User: The target is a MarR family transcriptional regulator from an Acidobacteriota bacterium.

Target sequence: MKRDLESIILTRQELQIMKVVWDRGTATVKEVCEVMSRNKPTAYTTILTLMGILEDKGALTHVRSGRAYVYKPLLSRQQATRNQVRDVVARFFDGRPEKLIENVLDNEVTDPERLLDVKTLLDSRRHQLVVA

Starting minibinder sequence: SDNMTGEELLERLRLLYEAFVEFAEDFDEDQAKDVFLYGARLYRRAKARGADAAEADRVFSKFKAKYEEMQAWYDSQ

Structure prediction before any mutation:
């Protein structure tokens, strides 16, 4: 099984599980199942299956504590985000991140205050590059 | 999981099949595909590590058939 953290891509459901583990620091299958079931009843067997896949992908590892496996993340939230964005840029935007940015600005930034926030971010970033 | 015997890998595959049978609605289309691909790898590894080939073939055939049924359902939505 490949364990390169940069290559790990999470499904939507796997990301939901990772968010529980990241927020808690560690989690058992039971604990993840309890949190996930707050929004939508989800079977223990389903969570067990998905956490097994996450471990096989190298996103989680476990230690044994009594009769239970306690899982901890090997993949950070920041790395998972970076992986997903890189994958989208590669697959949909021909490896050109400016095309993703254009798409977001054209289709997802419709609030003038949010557009101003984006402008402020870009101005700050440009300043950092000039000073460096 | 790197130390699992052929029989342990086959048992993991049976678990995936049961999860699809009992809890199909818990898996969206992308997750079902990911589970299926993982199951295909478990199947190949189980046979490579000495699991009974006829039994592994039988379990995987059922698993694949269930996945195809789920795919038809997703396509109908």
């Amino acid at each position: 099984m490949k364990r390169d953290l940069e290559s790990i891509i999470l499904t939507r459901q796997e990301l939901q599980i990772m968010k529980v583990v990241w927020d808690r620091g560690t989690a058992t299958v039971k604990e993840v199942c309890e949190v996930m079931s707050r929004n939508k009843p989800t079977a223990y067997t389903t969570i067990l299956t998905l956490m097994g896949i996450l471990e096989d992908k190298g996103a989680l590892t476990h230690v044994r504590s009594g009769r239970a496996y306690v899982y901890k993340p090997l993949l950070s939230r920041q790395q998972a985000t970076r992986n997903q964005v890189r994958d989208v840029v590669a697959r949909f935007f021909d490896g050109r991140p400016e095309k993703l940015i254009e798409n977001v600005l054209d289709n997802e930034v419709t609030d003038p205050e949010r557009l101003l926030d984006v402008k402020t971010l870009l101005d700050s970033r440009r300043h950092q590059l000039v000073v460096a | 999981s790197d130390n699992m015997t052929g029989e342990e890998l086959l048992e993991r595959l049976r678990l995936l099949y049961e999860a699809f049978v009992e809890f199909a609605e818990d898996f969206d289309e992308d997750q079902a595909k990911d589970v299926f691909l993982y199951g295909a790898r478990l199947y190949r590894r189980a046979k490579a590590r000495g699991a009974d080939a006829a039994e592994a073939d039988r379990v995987f055939s059922k698993f694949k058939a269930k996945y195809e049924e789920m795919q038809a359902w997703y396509d109908s939505q």

Reply: All structures and binding effects discussed here are model predictions, not experimental findings.

User: For the first round, say whether L9H+D28A in the binder raises binding.

Reply: It doesn't; predicted binding falls sharply, and no reliable pose emerges. In the starting design, binder L9 in helix 1 has no steady target contact, while loop residue D28 forms a salt bridge with target R12 and a backbone hydrogen bond to target Q13. Alanine cannot keep the salt bridge, a plausible cause, though the two substitutions aren't separated. The starting design remains the current lead.

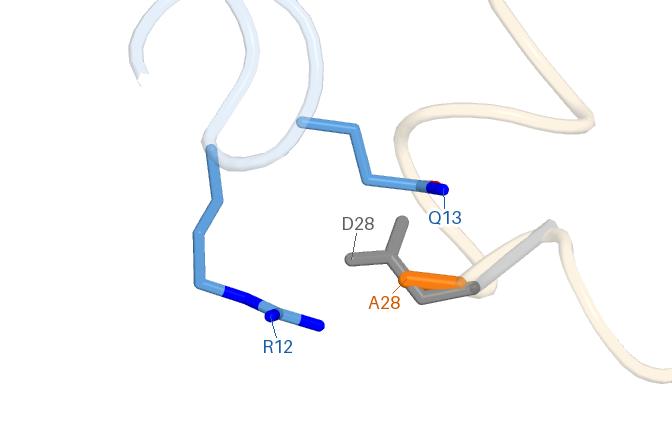
D28A overlaid on the earlier pose, with the old side chain gray, the new one orange and target R12 and Q13 blue. Each close-up shows one of several predicted models, with close polar atoms joined by dashes; the text goes by what most predictions agree on, which may be fewer bonds.

User: Explain what F23Y does to binding.

Reply: It greatly impairs predicted binding. On helix 1, tyrosine rests against target A43 and T45 just as phenylalanine does. However, binder D26 loses its hydrogen bond to the target A43 backbone, and binder D28 loses its backbone hydrogen bond to target Q13. The added hydroxyl may disturb how this stretch sits.

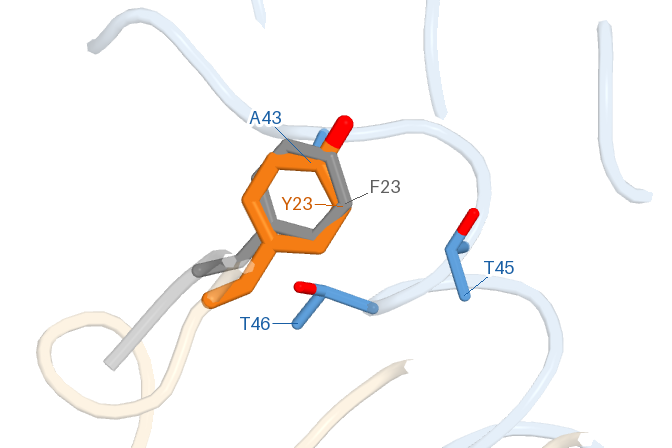
F23Y with target A43, T45 and T46.

User: Can you tell me whether A19E+E25V improves affinity?

Reply: No, predicted affinity drops steeply, and the binder can't be placed with confidence. Both helix 1 residues start with only glancing contacts, A19 with target T45 and T49, and E25 with target K40. A charged glutamate may fit poorly in alanine's space, but such light contacts don't settle the cause.

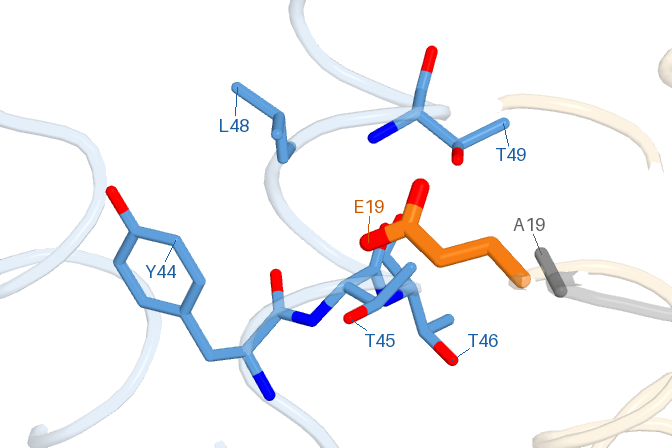
A19E overlaid on the earlier pose, near target T45, T46 and T49.

User: Is D34P harmful or helpful to the complex?

Reply: Very harmful in the prediction, which gives no dependable pose. Binder D34 in helix 2 touches target T11 and forms a salt bridge with target K57, despite lying near the like charge of target E14. Proline removes the carboxylate and lacks the backbone NH that helices use, so it may damage both the pairing and the helix.

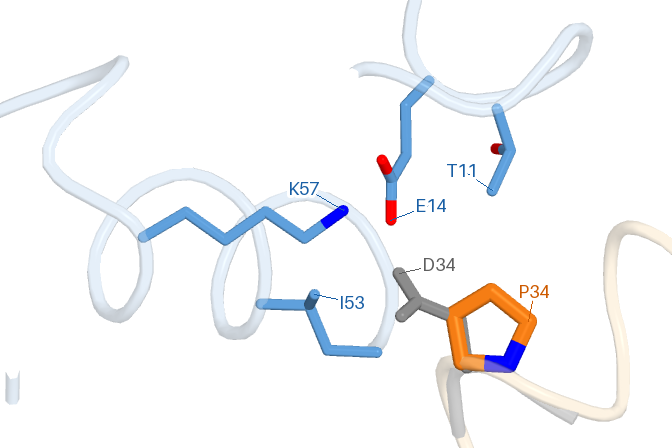
D34P overlaid on the earlier pose, near target T11, E14 and K57.

User: Say whether Y38R raises binding.

Reply: It doesn't; modelled binding is much lower, and the pose becomes uncertain. Binder Y38 in helix 2 lies against target I53 and D56. Arginine could in principle pair with that aspartate, but it probably replaces the ring's broad contact with isoleucine poorly.

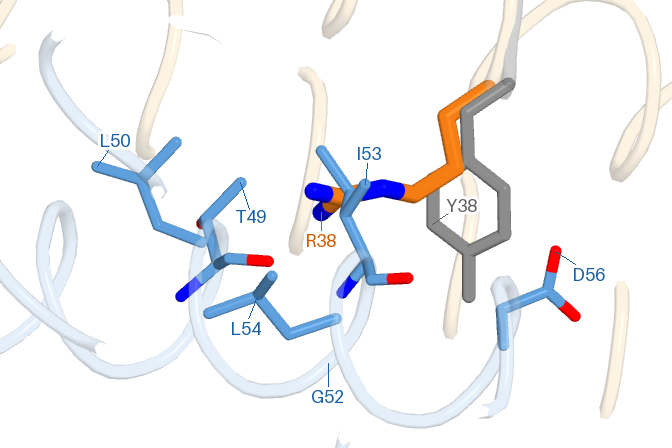
Y38R overlaid on the earlier pose, near target G52, I53 and D56.

User: Explain what D28E does to binding.

Reply: It enhances predicted binding. This loop residue keeps its salt bridge with target R12, along with its packing and backbone hydrogen bond to target Q13, and now also packs against that arginine. Binder D30 gains a contact with target T11. The extra methylene seems to add reach while preserving the charge. The D28E design becomes the current lead.

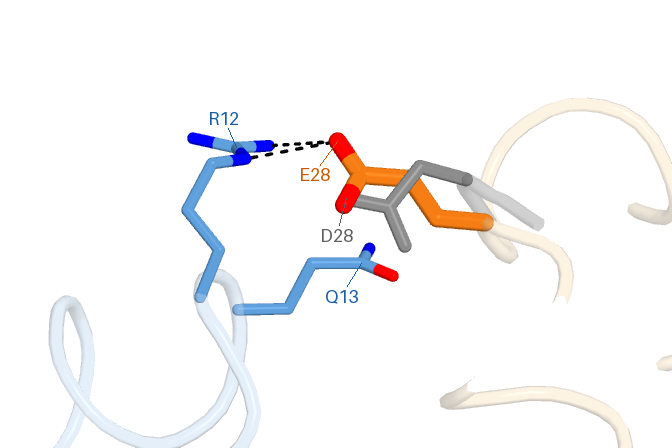
D28E with target R12 and Q13.

User: On that lead, does V35Y+R45H improve affinity?

Reply: No, computed affinity drops greatly, with no trustworthy pose. In the current lead's helix 2, V35 sits against target T49 and I53, and R45 forms a salt bridge with target D56. Tyrosine may crowd the first site, while mostly neutral histidine may weaken the second. Either could account for the loss.

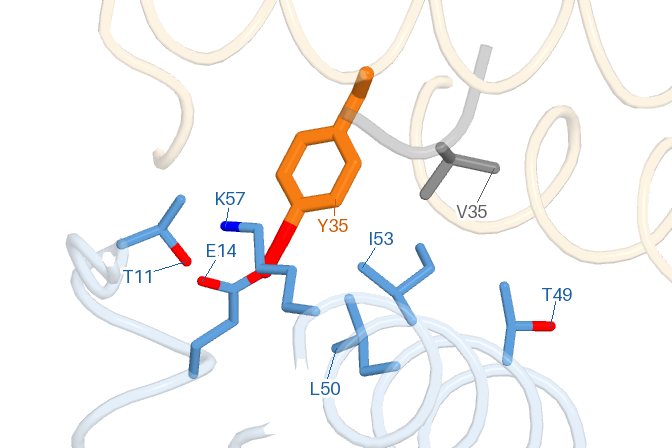
V35Y with target T49, L50 and I53.

User: Is Q31R+D34E harmful or helpful?

Reply: It is predicted to be very harmful, leaving the binder's placement unresolved. Binder Q31 in helix 2 hydrogen-bonds to target T11 and E14 and also touches target Q13 and L50. Binder D34 pairs with target K57. Arginine may be too long for glutamine's site, even with an acidic partner nearby, but D34E could contribute too.

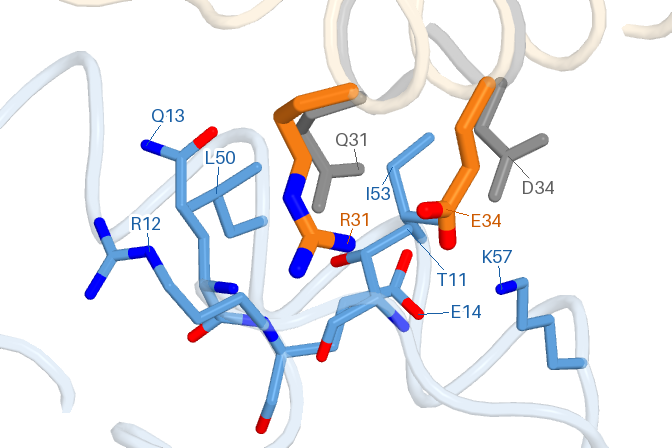
Q31R+D34E overlaid on the earlier pose, near target T11, Q13, E14 and K57.

User: Say whether S1R raises binding.

Reply: It doesn't; predicted binding is about flat. Serine at the binder's N-terminus has no stable target contact, whereas arginine touches target E55 and forms a salt bridge with it. An exposed pair at a flexible chain end may gain too little to offset lost motion and hydration. S1R is not carried forward.

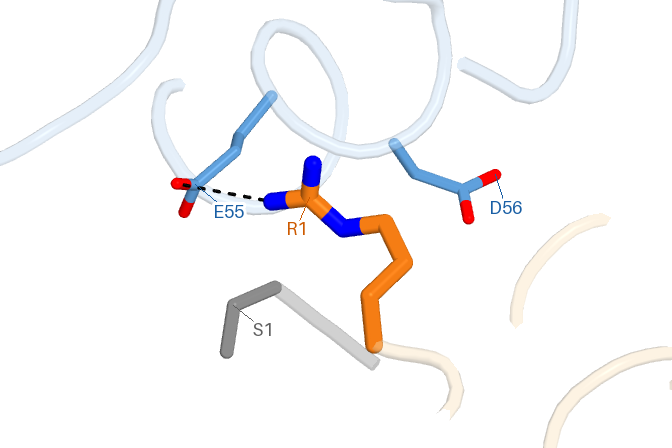
S1R with target E55 and D56.

User: Explain what V35L does to binding.

Reply: It severely impairs modelled binding, and no clear pose remains. Binder V35 contacts target T49 and I53. Leucine is also hydrophobic and generally suits helices, but it is longer and branches farther from the backbone. This suggests that the site depends on a compact shape as well as on nonpolar character.

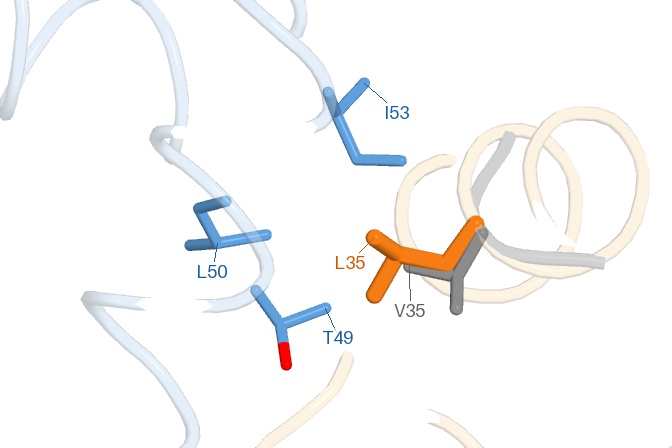
V35L overlaid on the earlier pose, near target T49, L50 and I53.

User: Can you tell me whether Q31E improves affinity?

Reply: No, predicted affinity falls a long way. Binder E31 hydrogen-bonds to target T11 and Q13, but gives up glutamine's hydrogen bond to target E14 and its packing against target E14 and L50. Binder E28 also loses its hold on target Q13. Replacing an amide donor with a carboxylate probably suits the acidic neighbour poorly.

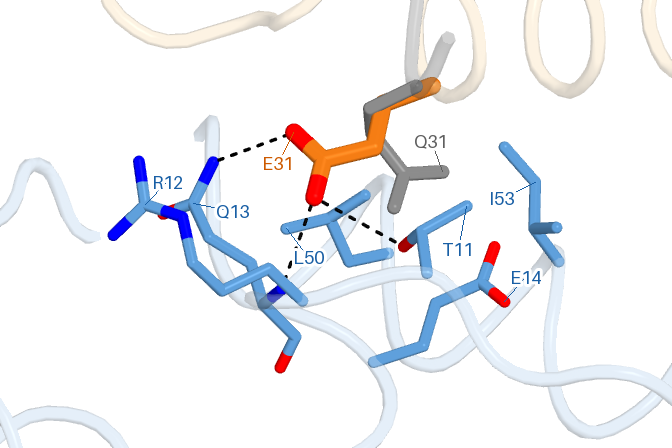
Q31E with target T11, Q13, E14 and L50.

User: Is Q31N+D34L harmful or helpful to the complex?

Reply: Strongly harmful, by prediction, and the binder shifts. Its N31 now touches target T46, without glutamine's hydrogen bonds to target T11 and E14. Its L34 meets target T49, L50 and I53, with the salt bridge to target K57 gone.

Binder R12 gains target E55 and Y69 as partners, and binder L16 reaches target L48. Meanwhile, binder F23 leaves target A43 and T45, and binder D26 loses its backbone hydrogen bond to target Q13. The new contacts apparently don't repay the losses.

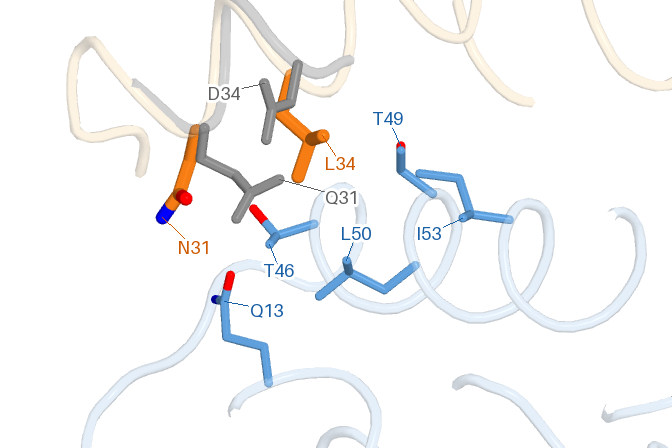
Q31N+D34L with the old binder overlaid on the new pose, near target T46, T49, L50 and I53.

User: Say whether E28N raises binding.

Reply: It doesn't; expected binding is far weaker, with no convincing pose. Asparagine is shorter and neutral, so it cannot reproduce the salt bridge from binder E28 to target R12. Since both aspartate and glutamate support a bound pose, negative charge appears important at this loop position.

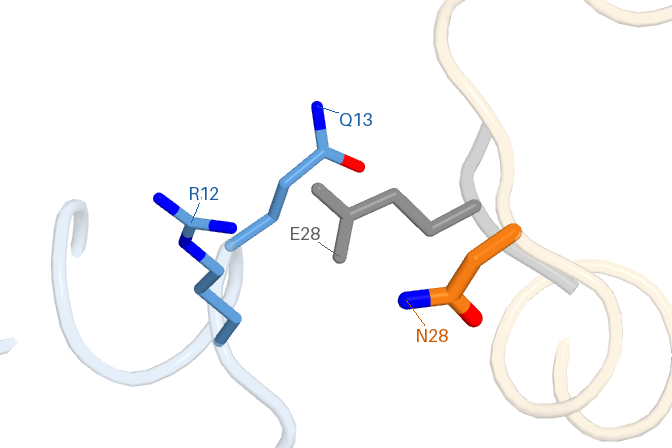
E28N with target R12 and Q13.

User: Explain what A19I+D26N does to binding.

Reply: It impairs computed binding heavily and leaves the arrangement in doubt. In helix 1, binder A19 only grazes target T45 and T49, while binder D26 hydrogen-bonds to target T46 and has a backbone hydrogen bond to target Q13. Isoleucine may be too bulky, or asparagine may alter the hydrogen bonding; this round can't distinguish them.

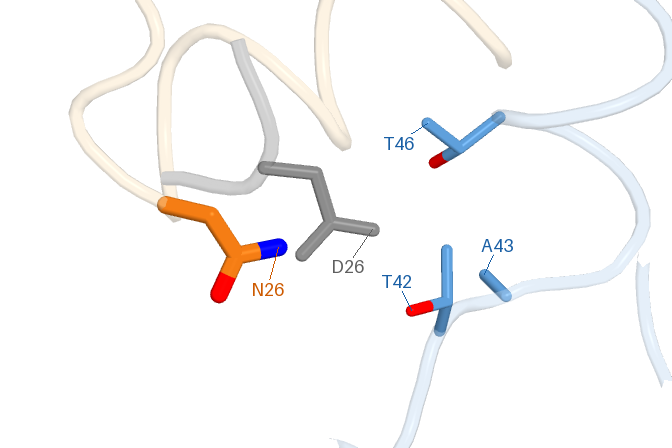
D26N overlaid on the earlier pose, near target T42, A43 and T46.

User: Does F27A+E28H improve affinity for the target?

Reply: No, predicted affinity drops sharply, without a well-defined pose. In the binder's loop, F27 covers target T46, T49 and L50, and E28 pairs with target R12. The substitutions remove an aromatic surface and a negative charge together, and both losses may matter.

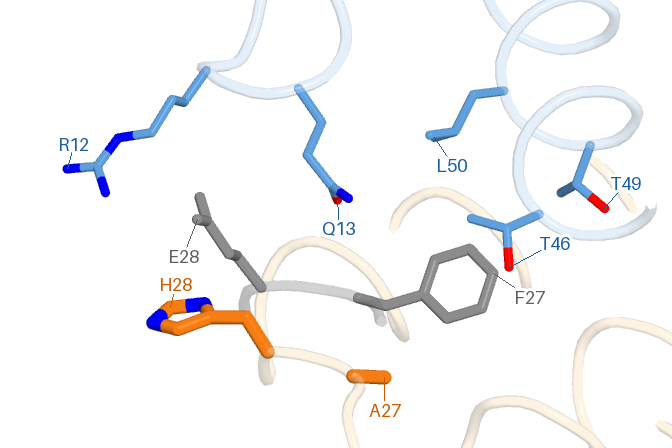
F27A+E28H with target R12, Q13, T46, T49 and L50.

User: Is L16S+Q31D harmful or helpful?

Reply: Helpful, according to the prediction, and the pose moves. In helix 1, binder S16 only brushes target T49, which leucine packs against. Binder D31 keeps a hydrogen bond to target T11 and adds one to the target Q13 backbone, although it loses the bond to target E14 and sits near that like charge.

Binder R12 now contacts target L48, and binder A19 settles against target T46 and T49. Binder F23 trades target A43 and T45 for Q13, T46 and L50, while binder D26 loses its backbone hydrogen bond to target Q13. The smaller side chains may permit a better overall fit, but neither earns the credit alone. Both join D28E in the current lead.

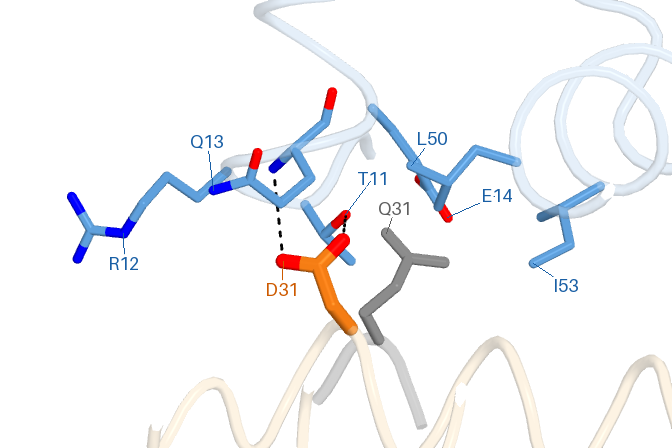
Q31D with target T11, Q13 and E14.

User: Say whether D34E raises binding from there.

Reply: It doesn't; it lowers predicted binding. Binder E34 keeps the salt bridge with target K57, stays close to target E14 and adds a contact with target T11. These contacts don't explain the decline. The same lengthening that is favored at binder position 28 is disfavored here.

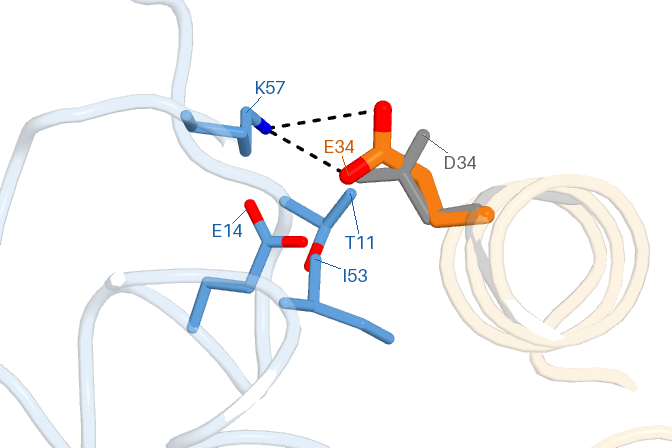
D34E with target T11, E14 and K57.

User: Explain what E22L does to binding.

Reply: It leaves modelled binding essentially unchanged. Binder E22 in helix 1 hydrogen-bonds to target T46, whereas leucine just skims target A43 and T46. Binder A19 also loses its contact with target T46. Those interactions seem dispensable here, but with no gain, the current lead keeps E22.

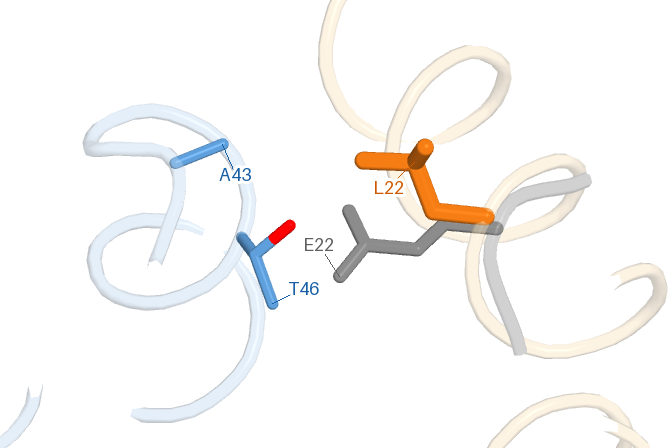
E22L with target A43 and T46.

User: Can you tell me whether L15K+D31E improves affinity?

Reply: No, predicted affinity drops. Binder K15 in helix 1 touches target T45 as leucine does. Binder E31 retains the hydrogen bonds to target T11 and the Q13 backbone and adds one to the target R12 backbone. However, binder A19 loses contact with target T46, and binder D26 loses a salt bridge with target K40. The longer acid may nudge helix 1 out of place, which would fit glutamate's earlier poor showing here, though lysine could also be responsible.

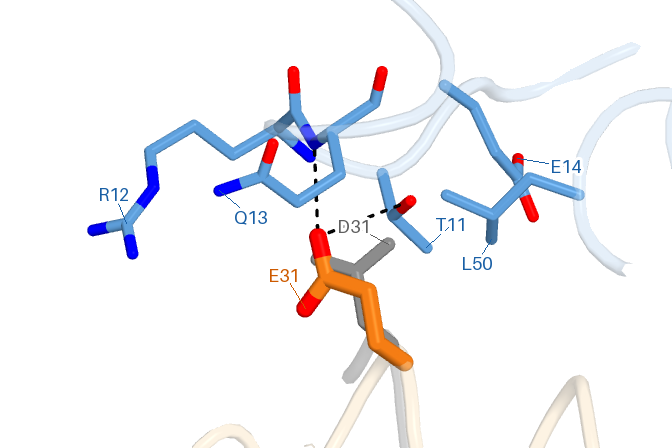
D31E with target T11, R12, Q13 and E14.

User: Which design is best overall?

Reply: The one carrying L16S+D28E+Q31D. It is predicted to bind far better than the starting design, with a confidently modelled interface.

Final sequence: SDNMTGEELLERLRLSYEAFVEFAEDFEEDDAKDVFLYGARLYRRAKARGADAAEADRVFSKFKAKYEEMQAWYDSQ

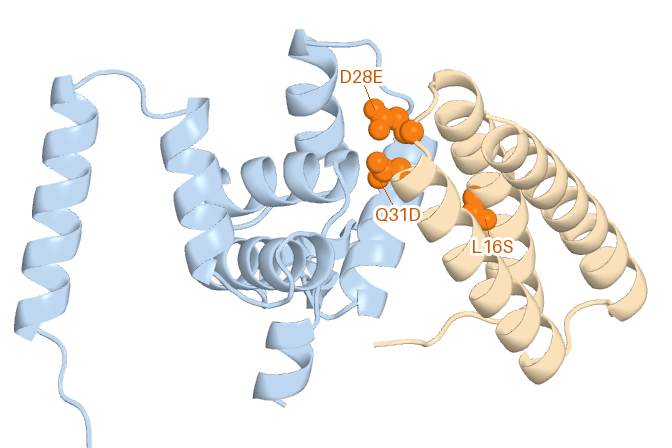
The final complex, with the target pale blue, the binder pale orange and the side chains of L16S+D28E+Q31D as orange spheres.

User: What does this target want from a binder?

Reply: The predictions favor closely fitted packing bordered by charge pairs. Binder A19, F23, V35 and Y38 cover the target helix around T46, T49, L50 and I53, with binder L15 and R12 extending the contact to target T45 and L48. Single substitutions support keeping phenylalanine at 23, compact valine at 35 and tyrosine at 38, though those comparisons precede the change of pose.

Among the binder's polar positions, they favor glutamate at 28 for target R12 and aspartate at 34 for target K57. Aspartate at 31, facing target T11 and Q13, is favored together with serine at 16. Binder D26 and R41 add salt bridges to target K40 and D56, respectively.

The predictions argue against removing the binder's charge at 28, enlarging 35, placing glutamate at 31, or putting proline or glutamate at 34. Enlarging A19 and trimming F27 also look risky, though each appears only alongside another substitution. An extra contact alone, such as a salt bridge at the chain end, need not improve predicted binding.